Side-chain changes in an antibody Fv against a death domain-containing protein

The target is a death domain-containing protein from Euteleosteomorpha.

Target sequence: MVRAVPSDRQLSRLASRLGSEWESVLLDLCLSTGALYCCHADHPLSLHGKVLAGLIQWRQSQGRSATVHRLLQSLQAADVHPSTLDEVFQ

Starting Fv, with heavy chain (HC) and light chain (LC) each numbered sequentially: VH: EVQLQQSGPELVKPGASVKISCKASGYDLTLQGTNWVKQSHGKSLEWIGDIFHLEDSASYNQKFKARATLTVDKSSSTAYMELRSLTSEDSAVYYCVKYIYDDETKTANAVWGTGTTVTVSS VL: DIVMTQSPASLAVSLGQRATISCRASKSVKSFSLLWLHWYQQKPGQPPKLLIYLASSRASGVPVRFSGSGSGTDFTLNIHPVEEEDVATYYCQHLIKTAVTFGSGTKLEIK

Structure prediction before any mutation:
Amino acid sequence: MVRAVPSDRQLSRLASRLGSEWESVLLDLCLSTGALYCCHADHPLSLHGKVLAGLIQWRQSQGRSATVHRLLQSLQAADVHPSTLDEVFQ
Amino acid sequence: EVQLQQSGPELVKPGASVKISCKASGYDLTLQGTNWVKQSHGKSLEWIGDIFHLEDSASYNQKFKARATLTVDKSSSTAYMELRSLTSEDSAVYYCVKYIYDDETKTANAVWGTGTTVTVSS
Amino acid sequence: DIVMTQSPASLAVSLGQRATISCRASKSVKSFSLLWLHWYQQKPGQPPKLLIYLASSRASGVPVRFSGSGSGTDFTLNIHPVEEEDVATYYCQHLIKTAVTFGSGTKLEIK
């Protein structure tokens, strides 16, 4: 599980749970500003859409390295509440 | 590489509806969004809405929300915009737009559809 | 509501010279340490083309003679040297929070 690549469903759940911390999470995952622009441009009114698109871009860009473990590191670094982590991954 | 081919011009009467297609090739639409933009003759651009293909969820500019419907057919890589209750103010060129990130060059780009001219006349 | 004011409405520039186009936003378009102001080019009879995103980043394939700058509310697109193929209308666009708004456009001609 921790070394697995997160599913679309897990990423969608996460996207619906992130608030103001979402940009720092994506930047910590090393999403480029060009990719972040595309997330905003494709989903102008939807925070869920922006975040989910960004997470999918990260997963696509990193392939097998886009693990749940790596994602948890970035979520913890952004002080995402432990209850959010439990709701998405457990 | 990525191309967005739109349906041909429409000549319609006031009160009618129009449904415009936007077919993508050279890219997988299921993981991306499609935006729709209106351009009246000699005027600036106006954003209508977008649809996120993965979740089939659409968002609309408030101005168009009551009359516009965005959909996507993932199996044919085709997005659609339907605009209802047309008036002469709806005569315009309508574009679909997709934003593409190139991971090799770390740059963004936008791909615009070929445009669909809608003419509303009595 | 963020109002975008472009100036001038049109300008004519000699080949090889500098064209300077301004865009002013009524409120800051800065968010998450990024400037959400973008520039598009529309040549006659063609769809728009993205030139500059996030104030100063060139889109794929855009020549270095196009450059963008600005801060907060005041933004500039520079074209130097101007070439014949640059005859077009240029639009700024903000993309922040719940709004997507294009400027009124600036028409560039060669004198």

All structures and outcomes here are computed predictions, untested by experiment.

If you change LC tryptophan 36 to tyrosine, predicted binding to the target goes up. At this framework position, tryptophan lies against target Leu36, Tyr37 and His40. Tyrosine keeps only His40 of these, but hydrogen bonds to it and to target Glu23, while LC Phe32 picks up target Ser24. Polar partnering seems to be worth more here than the broader ring. This candidate becomes the running best.

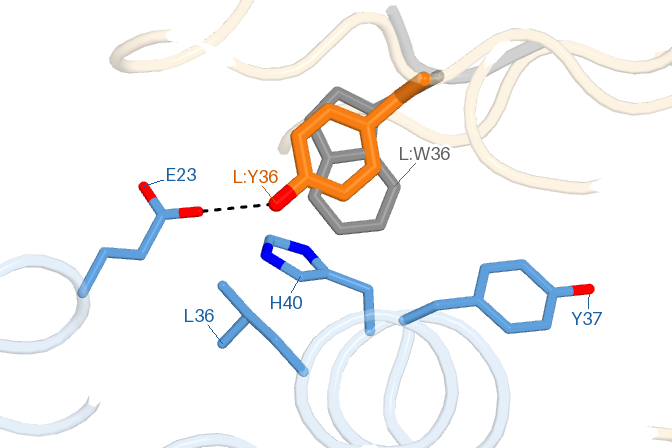
LC tryptophan 36 to tyrosine, with the old side chain gray, the new one orange, and target Glu23, Leu36, Tyr37 and His40 blue. In every panel, a dashed line is a polar contact in that particular model; the text counts only contacts that most of the models share.

For HC leucine 31 to glutamine, in CDR-H1, the prediction is unchanged binding relative to the running best. Leucine rests on target Ile56, whereas glutamine only grazes target Asp8, Ile56 and Arg59. HC Phe52 gains target Ala53, so the lost hydrophobic contact may be either minor or compensated. Leucine stays.

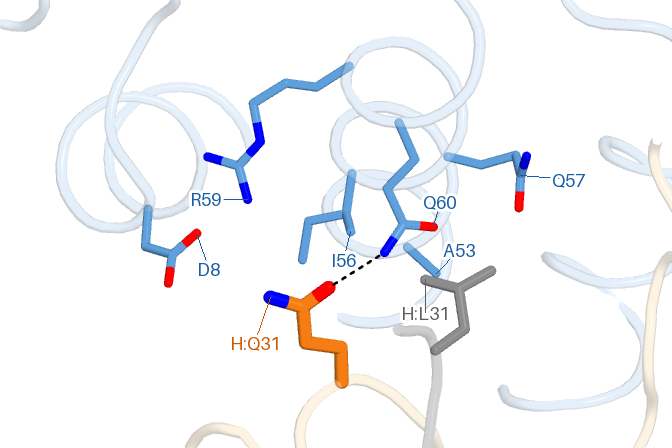
HC leucine 31 to glutamine, near target Asp8, Ala53, Ile56 and Arg59.

Basically, changing HC alanine 108 to methionine pushes predicted binding sharply downward. This CDR-H3 alanine fits against target Gly34 and Tyr37, and methionine keeps only Tyr37. Although some contacts form elsewhere, HC Tyr99 loses target Tyr37, HC Leu31 loses target Ile56, and HC Asn35 loses its hydrogen bond to the target Ala41 backbone. The longer side chain probably cannot fit without shifting its neighbours, and the change is dropped.

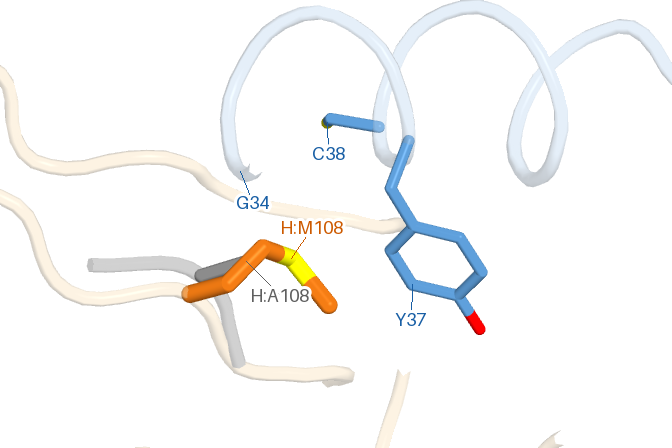
HC alanine 108 to methionine, with target Gly34, Tyr37 and Cys38.

If you change HC tyrosine 101 to leucine, also in CDR-H3, modelled binding stays put. Leucine still covers target Gly34 and Ala35 but gives up the tyrosine's hydrogen bond to target Ser32 and its contact with Gln57. The bond from HC Asp103 to target Ser61 goes too. The backbone of HC Lys106 now bonds to target Ser32, which may offset the losses. The running best keeps tyrosine.

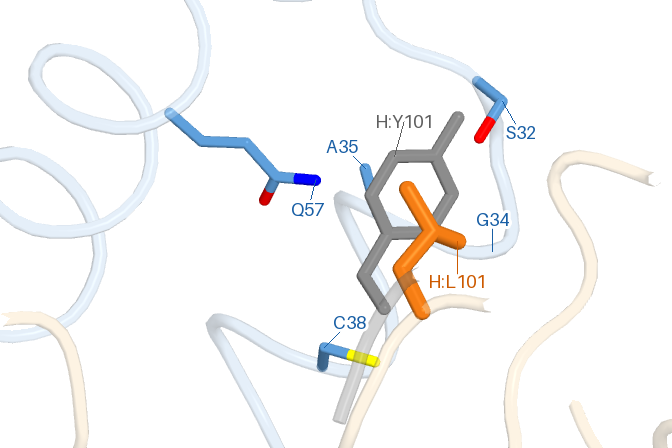
HC tyrosine 101 to leucine, beside target Ser32, Gly34, Ala35 and Gln57.

With LC threonine 98 to glycine, in CDR-L3, computed binding is level with the running best. Threonine only brushes target Leu45 at this stage, and glycine is similarly marginal against target Pro44 and Leu45. LC Phe32 loses target Ser24 without evident cost. The threonine side chain appears to contribute little, but it is retained.

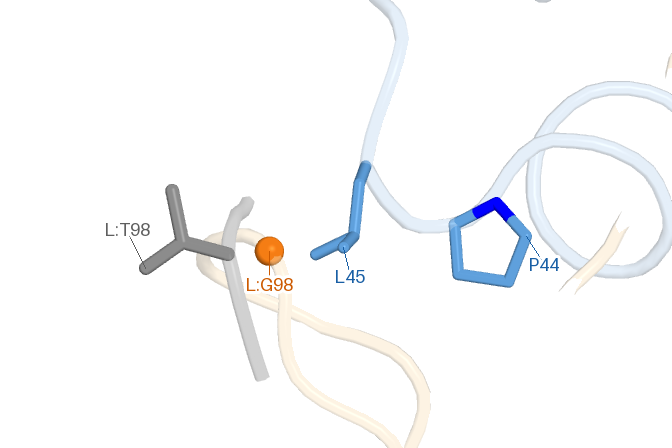
LC threonine 98 to glycine, near target Pro44 and Leu45.

In short, changing HC tyrosine 99 to arginine pushes predicted binding upward. The CDR-H3 tyrosine lies across target Tyr37, Cys38, Ala41 and Asp42, with its backbone bonded to Asp42. Arginine preserves all of that and adds a hydrogen bond to Tyr37 and a salt bridge with Asp42. HC Lys106 also meets target Ser32, while HC Asn35 gives up its bonds to target Asp42 and the Ala41 backbone. The likely advantage is a long side chain that maintains the packing while bringing positive charge to a carboxylate. Arginine joins LC Tyr36 in the running best.

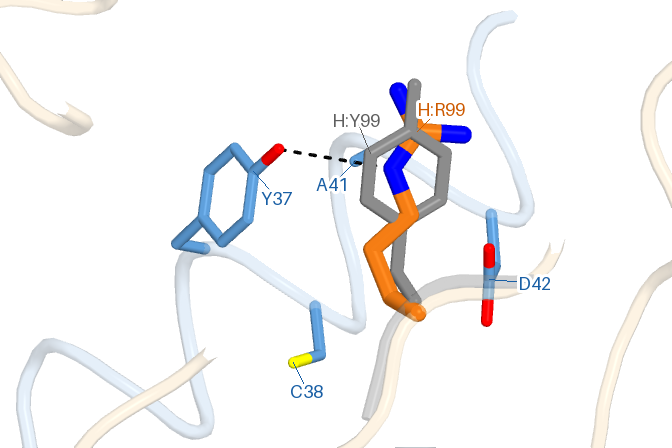
HC tyrosine 99 to arginine, with target Tyr37, Cys38, Ala41 and Asp42.

Change HC glutamine 32 to serine, and binding is expected to stay where it is. This CDR-H1 residue skims target Asp42 before, and Asp42 and His43 after, so neither side chain is much engaged. LC Leu34 lets go of target Thr33 and LC Tyr36 loses its bond to target His40, apparently without penalty. The change is not carried forward.

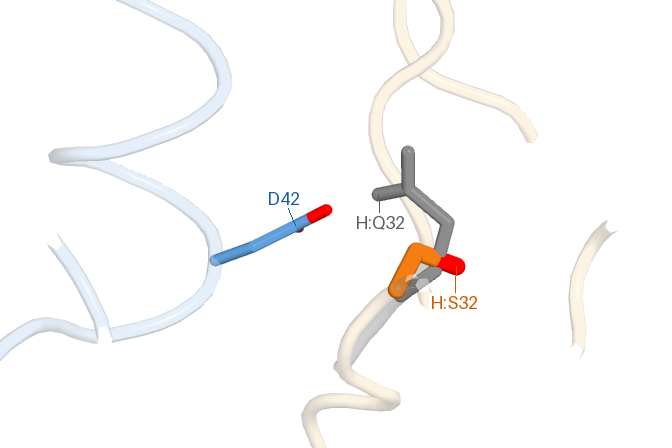
HC glutamine 32 to serine, next to target Asp42.

For HC glycine 33 to phenylalanine, the next position in CDR-H1, the prediction is much weaker binding than the running best. Glycine sits just within reach of target Asp42 and His43. The new ring meets target His43 and Ala53, and LC Thr98 gains target Leu45, but HC Asp50 comes away from target Pro44. These contacts alone do not explain so large a drop. Crowding near Asp42 is possible, as is a loop that needs glycine's backbone freedom. Glycine stays.

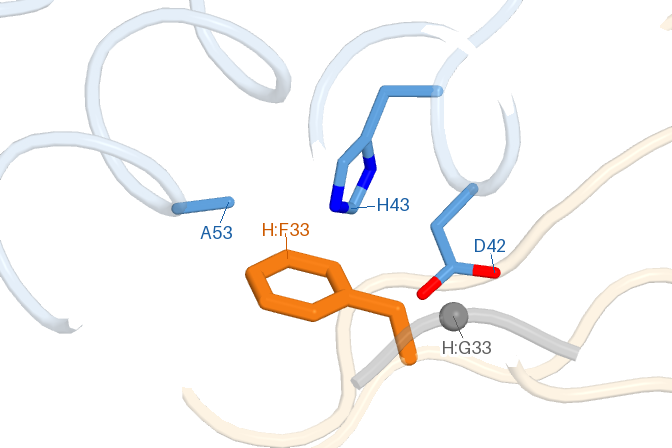
HC glycine 33 to phenylalanine, with target Asp42, His43 and Ala53.

Essentially, changing HC isoleucine 100 to valine moves predicted binding neither way. Although it lies between well-engaged CDR-H3 residues, either side chain makes only glancing contact with target Cys38. Trimming a carbon alters no other contact, and the running best stands.

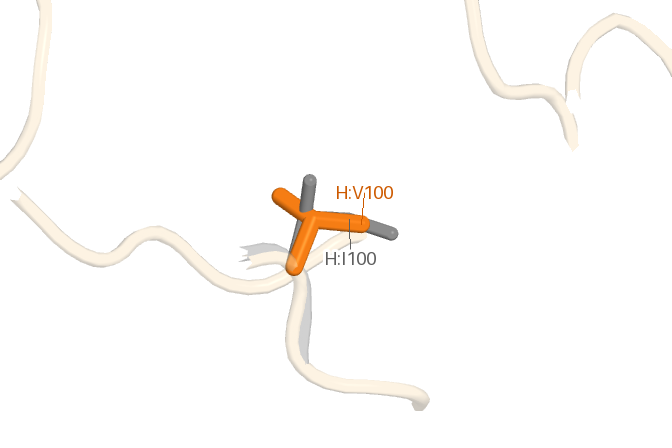
HC isoleucine 100 to valine, with no target residue close enough to be drawn.

If you change HC arginine 99 to aspartate, predicted binding falls steeply. This candidate cannot be placed reliably on the target, so its contacts are unknown. Presumably aspartate is too short to reproduce arginine's reach across target Tyr37, Cys38 and Ala41, and it would face target Asp42 with a like charge where there was a salt bridge. Arginine is kept.

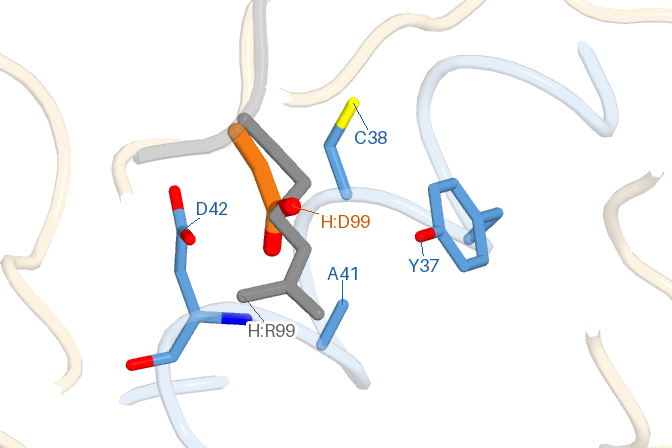
HC arginine 99 to aspartate, laid onto the earlier design's pose, with target Tyr37, Cys38, Ala41 and Asp42.

With LC leucine 95 to asparagine, in CDR-L3, computed binding improves on the running best. Leucine leans on target Ala41, whereas asparagine lies against target His40 and hydrogen bonds to it through its own backbone. LC Tyr36 trades its bond to His40 for contact with target Leu36, and LC Leu34 loses target Thr33. Since the new bond comes from the main chain, the benefit may lie in how the loop settles more than in the amide itself. Asparagine is carried forward in the new running best.

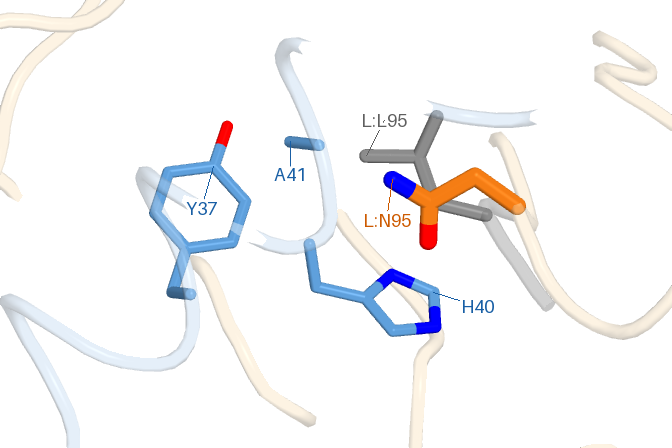
LC leucine 95 to asparagine, beside target Tyr37, His40 and Ala41.

Put simply, changing HC asparagine 35 to phenylalanine drives predicted binding far down. In the running best, this CDR-H1 asparagine hydrogen bonds to the backbone of target Asp42. Phenylalanine cannot, and touches target Pro44 instead. The light chain's bonds around target His40 also rearrange, and LC Tyr36 loses target Leu36, suggesting that the ring disturbs a closely fitted polar region. The candidate is set aside.

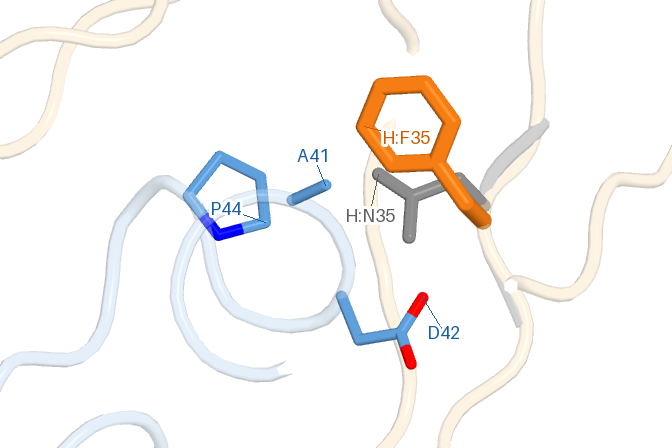
HC asparagine 35 to phenylalanine, with target Ala41, Asp42 and Pro44.

If you change HC leucine 31 to isoleucine, modelled binding holds steady. By now the leucine has no persistent partner on the target, and isoleucine only flanks target His43, Ala53, Ile56 and Gln60. Together with the glutamine result, this points to a tolerant position on the rim. Leucine remains.

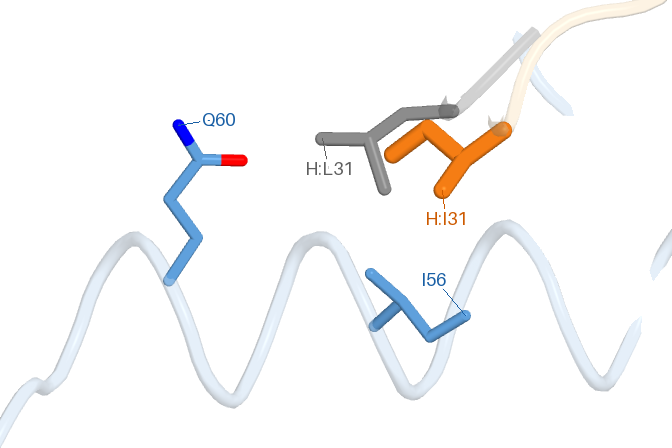
HC leucine 31 to isoleucine, near target Ile56 and Gln60.

For HC arginine 99 to tyrosine, the starting residue, the prediction is weaker binding than the running best. Tyrosine still covers target Tyr37, Cys38, Ala41 and Asp42, but without arginine's salt bridge or hydrogen bonds. HC Asn35 regains its bond to the target Ala41 backbone, evidently too little to compensate. With tyrosine worse and aspartate far worse, charge pairing with target Asp42 is a consistent explanation. Arginine stays.

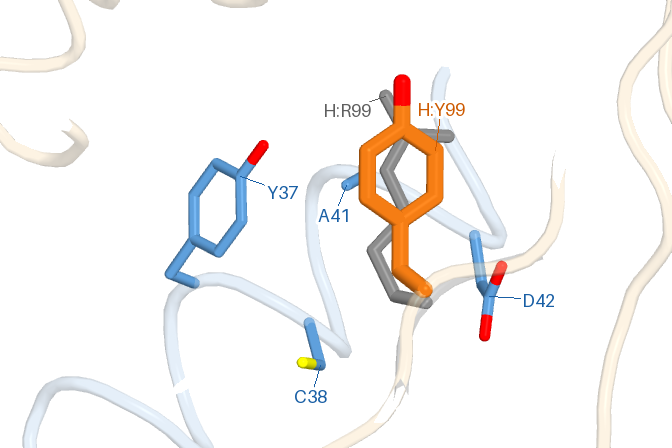
HC arginine 99 to tyrosine, with target Tyr37, Cys38, Ala41 and Asp42.

On balance, changing LC tyrosine 36 to arginine leaves predicted binding where it is. Tyrosine bonds to target Glu23 and touches Leu36 and His40. Arginine contacts and bonds to His40, with no salt bridge to Glu23 despite its charge. The bonds from LC Ser31 to target Glu23 and from LC Asn95 to target His40 disappear, while LC Leu34 and Thr98 pick up target Thr33 and Leu45, respectively. Gains and losses seem to cancel, and tyrosine is retained.

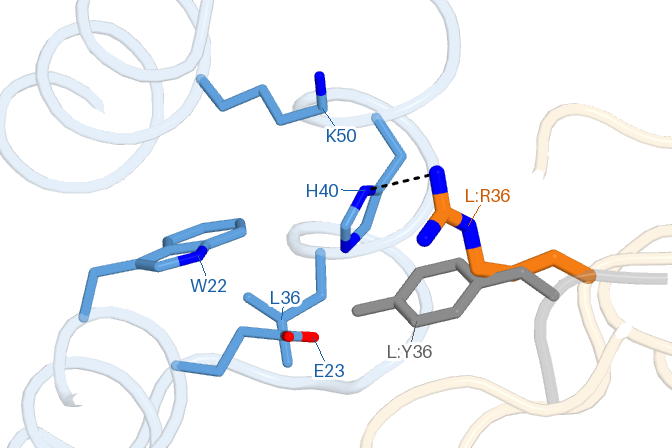
LC tyrosine 36 to arginine, among target Trp22, Glu23, Leu36, His40 and Lys50.

If you change HC glutamate 55 to arginine, in CDR-H2, binding is predicted to go down. Glutamate hydrogen bonds to target Ser12 and His48 and nestles against His48 and Leu52. Arginine leaves that site, bonding to target His43 and lying along Ser46 and Gly49. HC Phe52 also loses target Gly49, and LC Asn95 loses its bond to target His40. The original site probably prefers a hydrogen-bond acceptor, a role arginine's side chain cannot fill. Glutamate is kept.

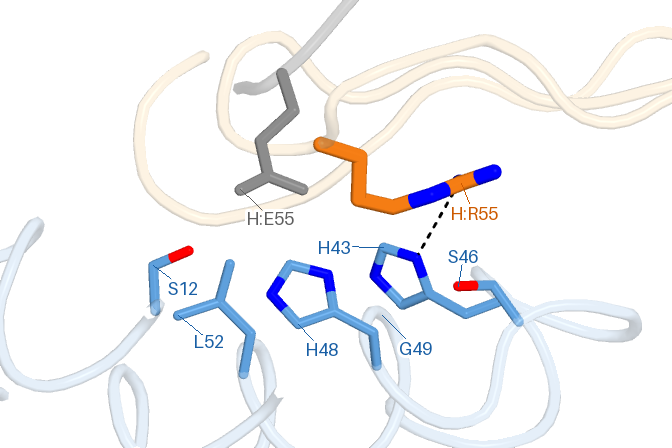
HC glutamate 55 to arginine, with target Ser12, His43, Ser46, His48, Gly49 and Leu52.

With LC tyrosine 36 to tryptophan, computed binding is weakened relative to the running best. The restored indole lies against target Tyr37 and His40 but makes no hydrogen bond to the target. LC Leu34 loses target Leu36, and LC Asn95 no longer sits closely against target His40. Tyrosine and arginine each find a hydrogen-bond partner here, which may be what separates them from tryptophan. Tyrosine stays.

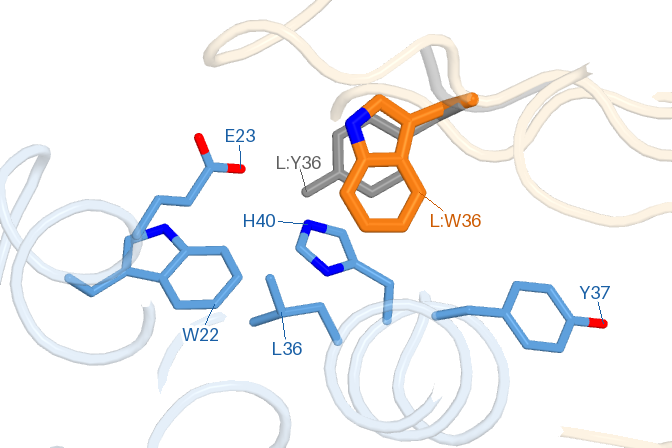
LC tyrosine 36 to tryptophan, with target Glu23, Leu36, Tyr37 and His40.

Basically, changing HC serine 59 to phenylalanine does not move predicted binding. The CDR-H2 serine already touches target Leu45, and the ring extends that contact to target Ser46. There seems to be room for bulk beside this target loop but little reward for it, and the change is not adopted.

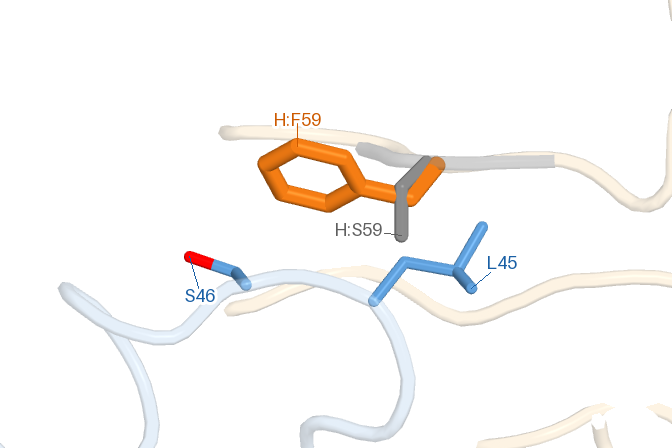
HC serine 59 to phenylalanine, beside target Leu45 and Ser46.

The overall best design combines LC tryptophan 36 to tyrosine, HC tyrosine 99 to arginine and LC leucine 95 to asparagine. It is predicted to bind far better than the starting Fv, and its interface is modelled with confidence.

Final sequence: VH: EVQLQQSGPELVKPGASVKISCKASGYDLTLQGTNWVKQSHGKSLEWIGDIFHLEDSASYNQKFKARATLTVDKSSSTAYMELRSLTSEDSAVYYCVKRIYDDETKTANAVWGTGTTVTVSS VL: DIVMTQSPASLAVSLGQRATISCRASKSVKSFSLLYLHWYQQKPGQPPKLLIYLASSRASGVPVRFSGSGSGTDFTLNIHPVEEEDVATYYCQHNIKTAVTFGSGTKLEIK

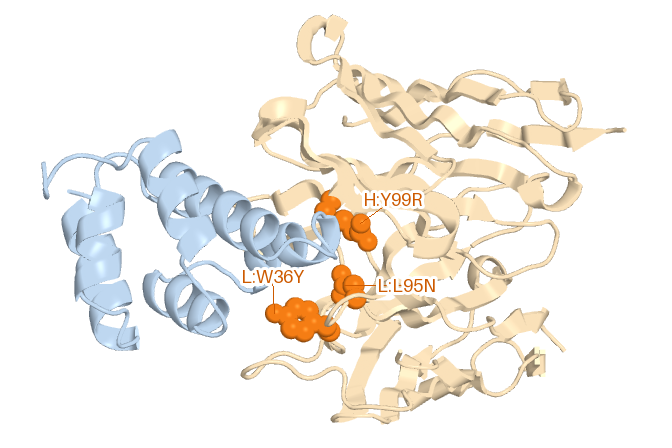
The whole final complex, with the target pale blue, the binder pale orange and the side chains that differ from the start as orange spheres.

The predictions favor a binder that adds polar partners to a close fit along the target helix running from Thr33 to Asp42. At HC 99 they favor arginine, long enough to lie across that helix and positively charged to pair with target Asp42. At LC 36 they favor a side chain that hydrogen bonds to target Glu23 or His40, with tyrosine and arginine about equal, and at LC 95 asparagine over leucine, next to target His40. HC Glu55 is worth keeping for target Ser12 and His48. In the model, LC His38, Leu50, Tyr53 and Leu54 also surround target Tyr37, and HC Trp47 and Phe52 meet the target loop from His43 to Leu45, though no candidate tests those positions.

The predictions argue against bulky replacements for HC Gly33, Asn35 and Ala108, against negative charge at HC 99, and against arginine at HC 55 or tryptophan at LC 36. The changes tried at HC 31, 32, 59, 100 and 101 and at LC 98 make little difference. Predicted binding benefits most from matching the target's charges and hydrogen-bonding groups while leaving the closely fitted positions small.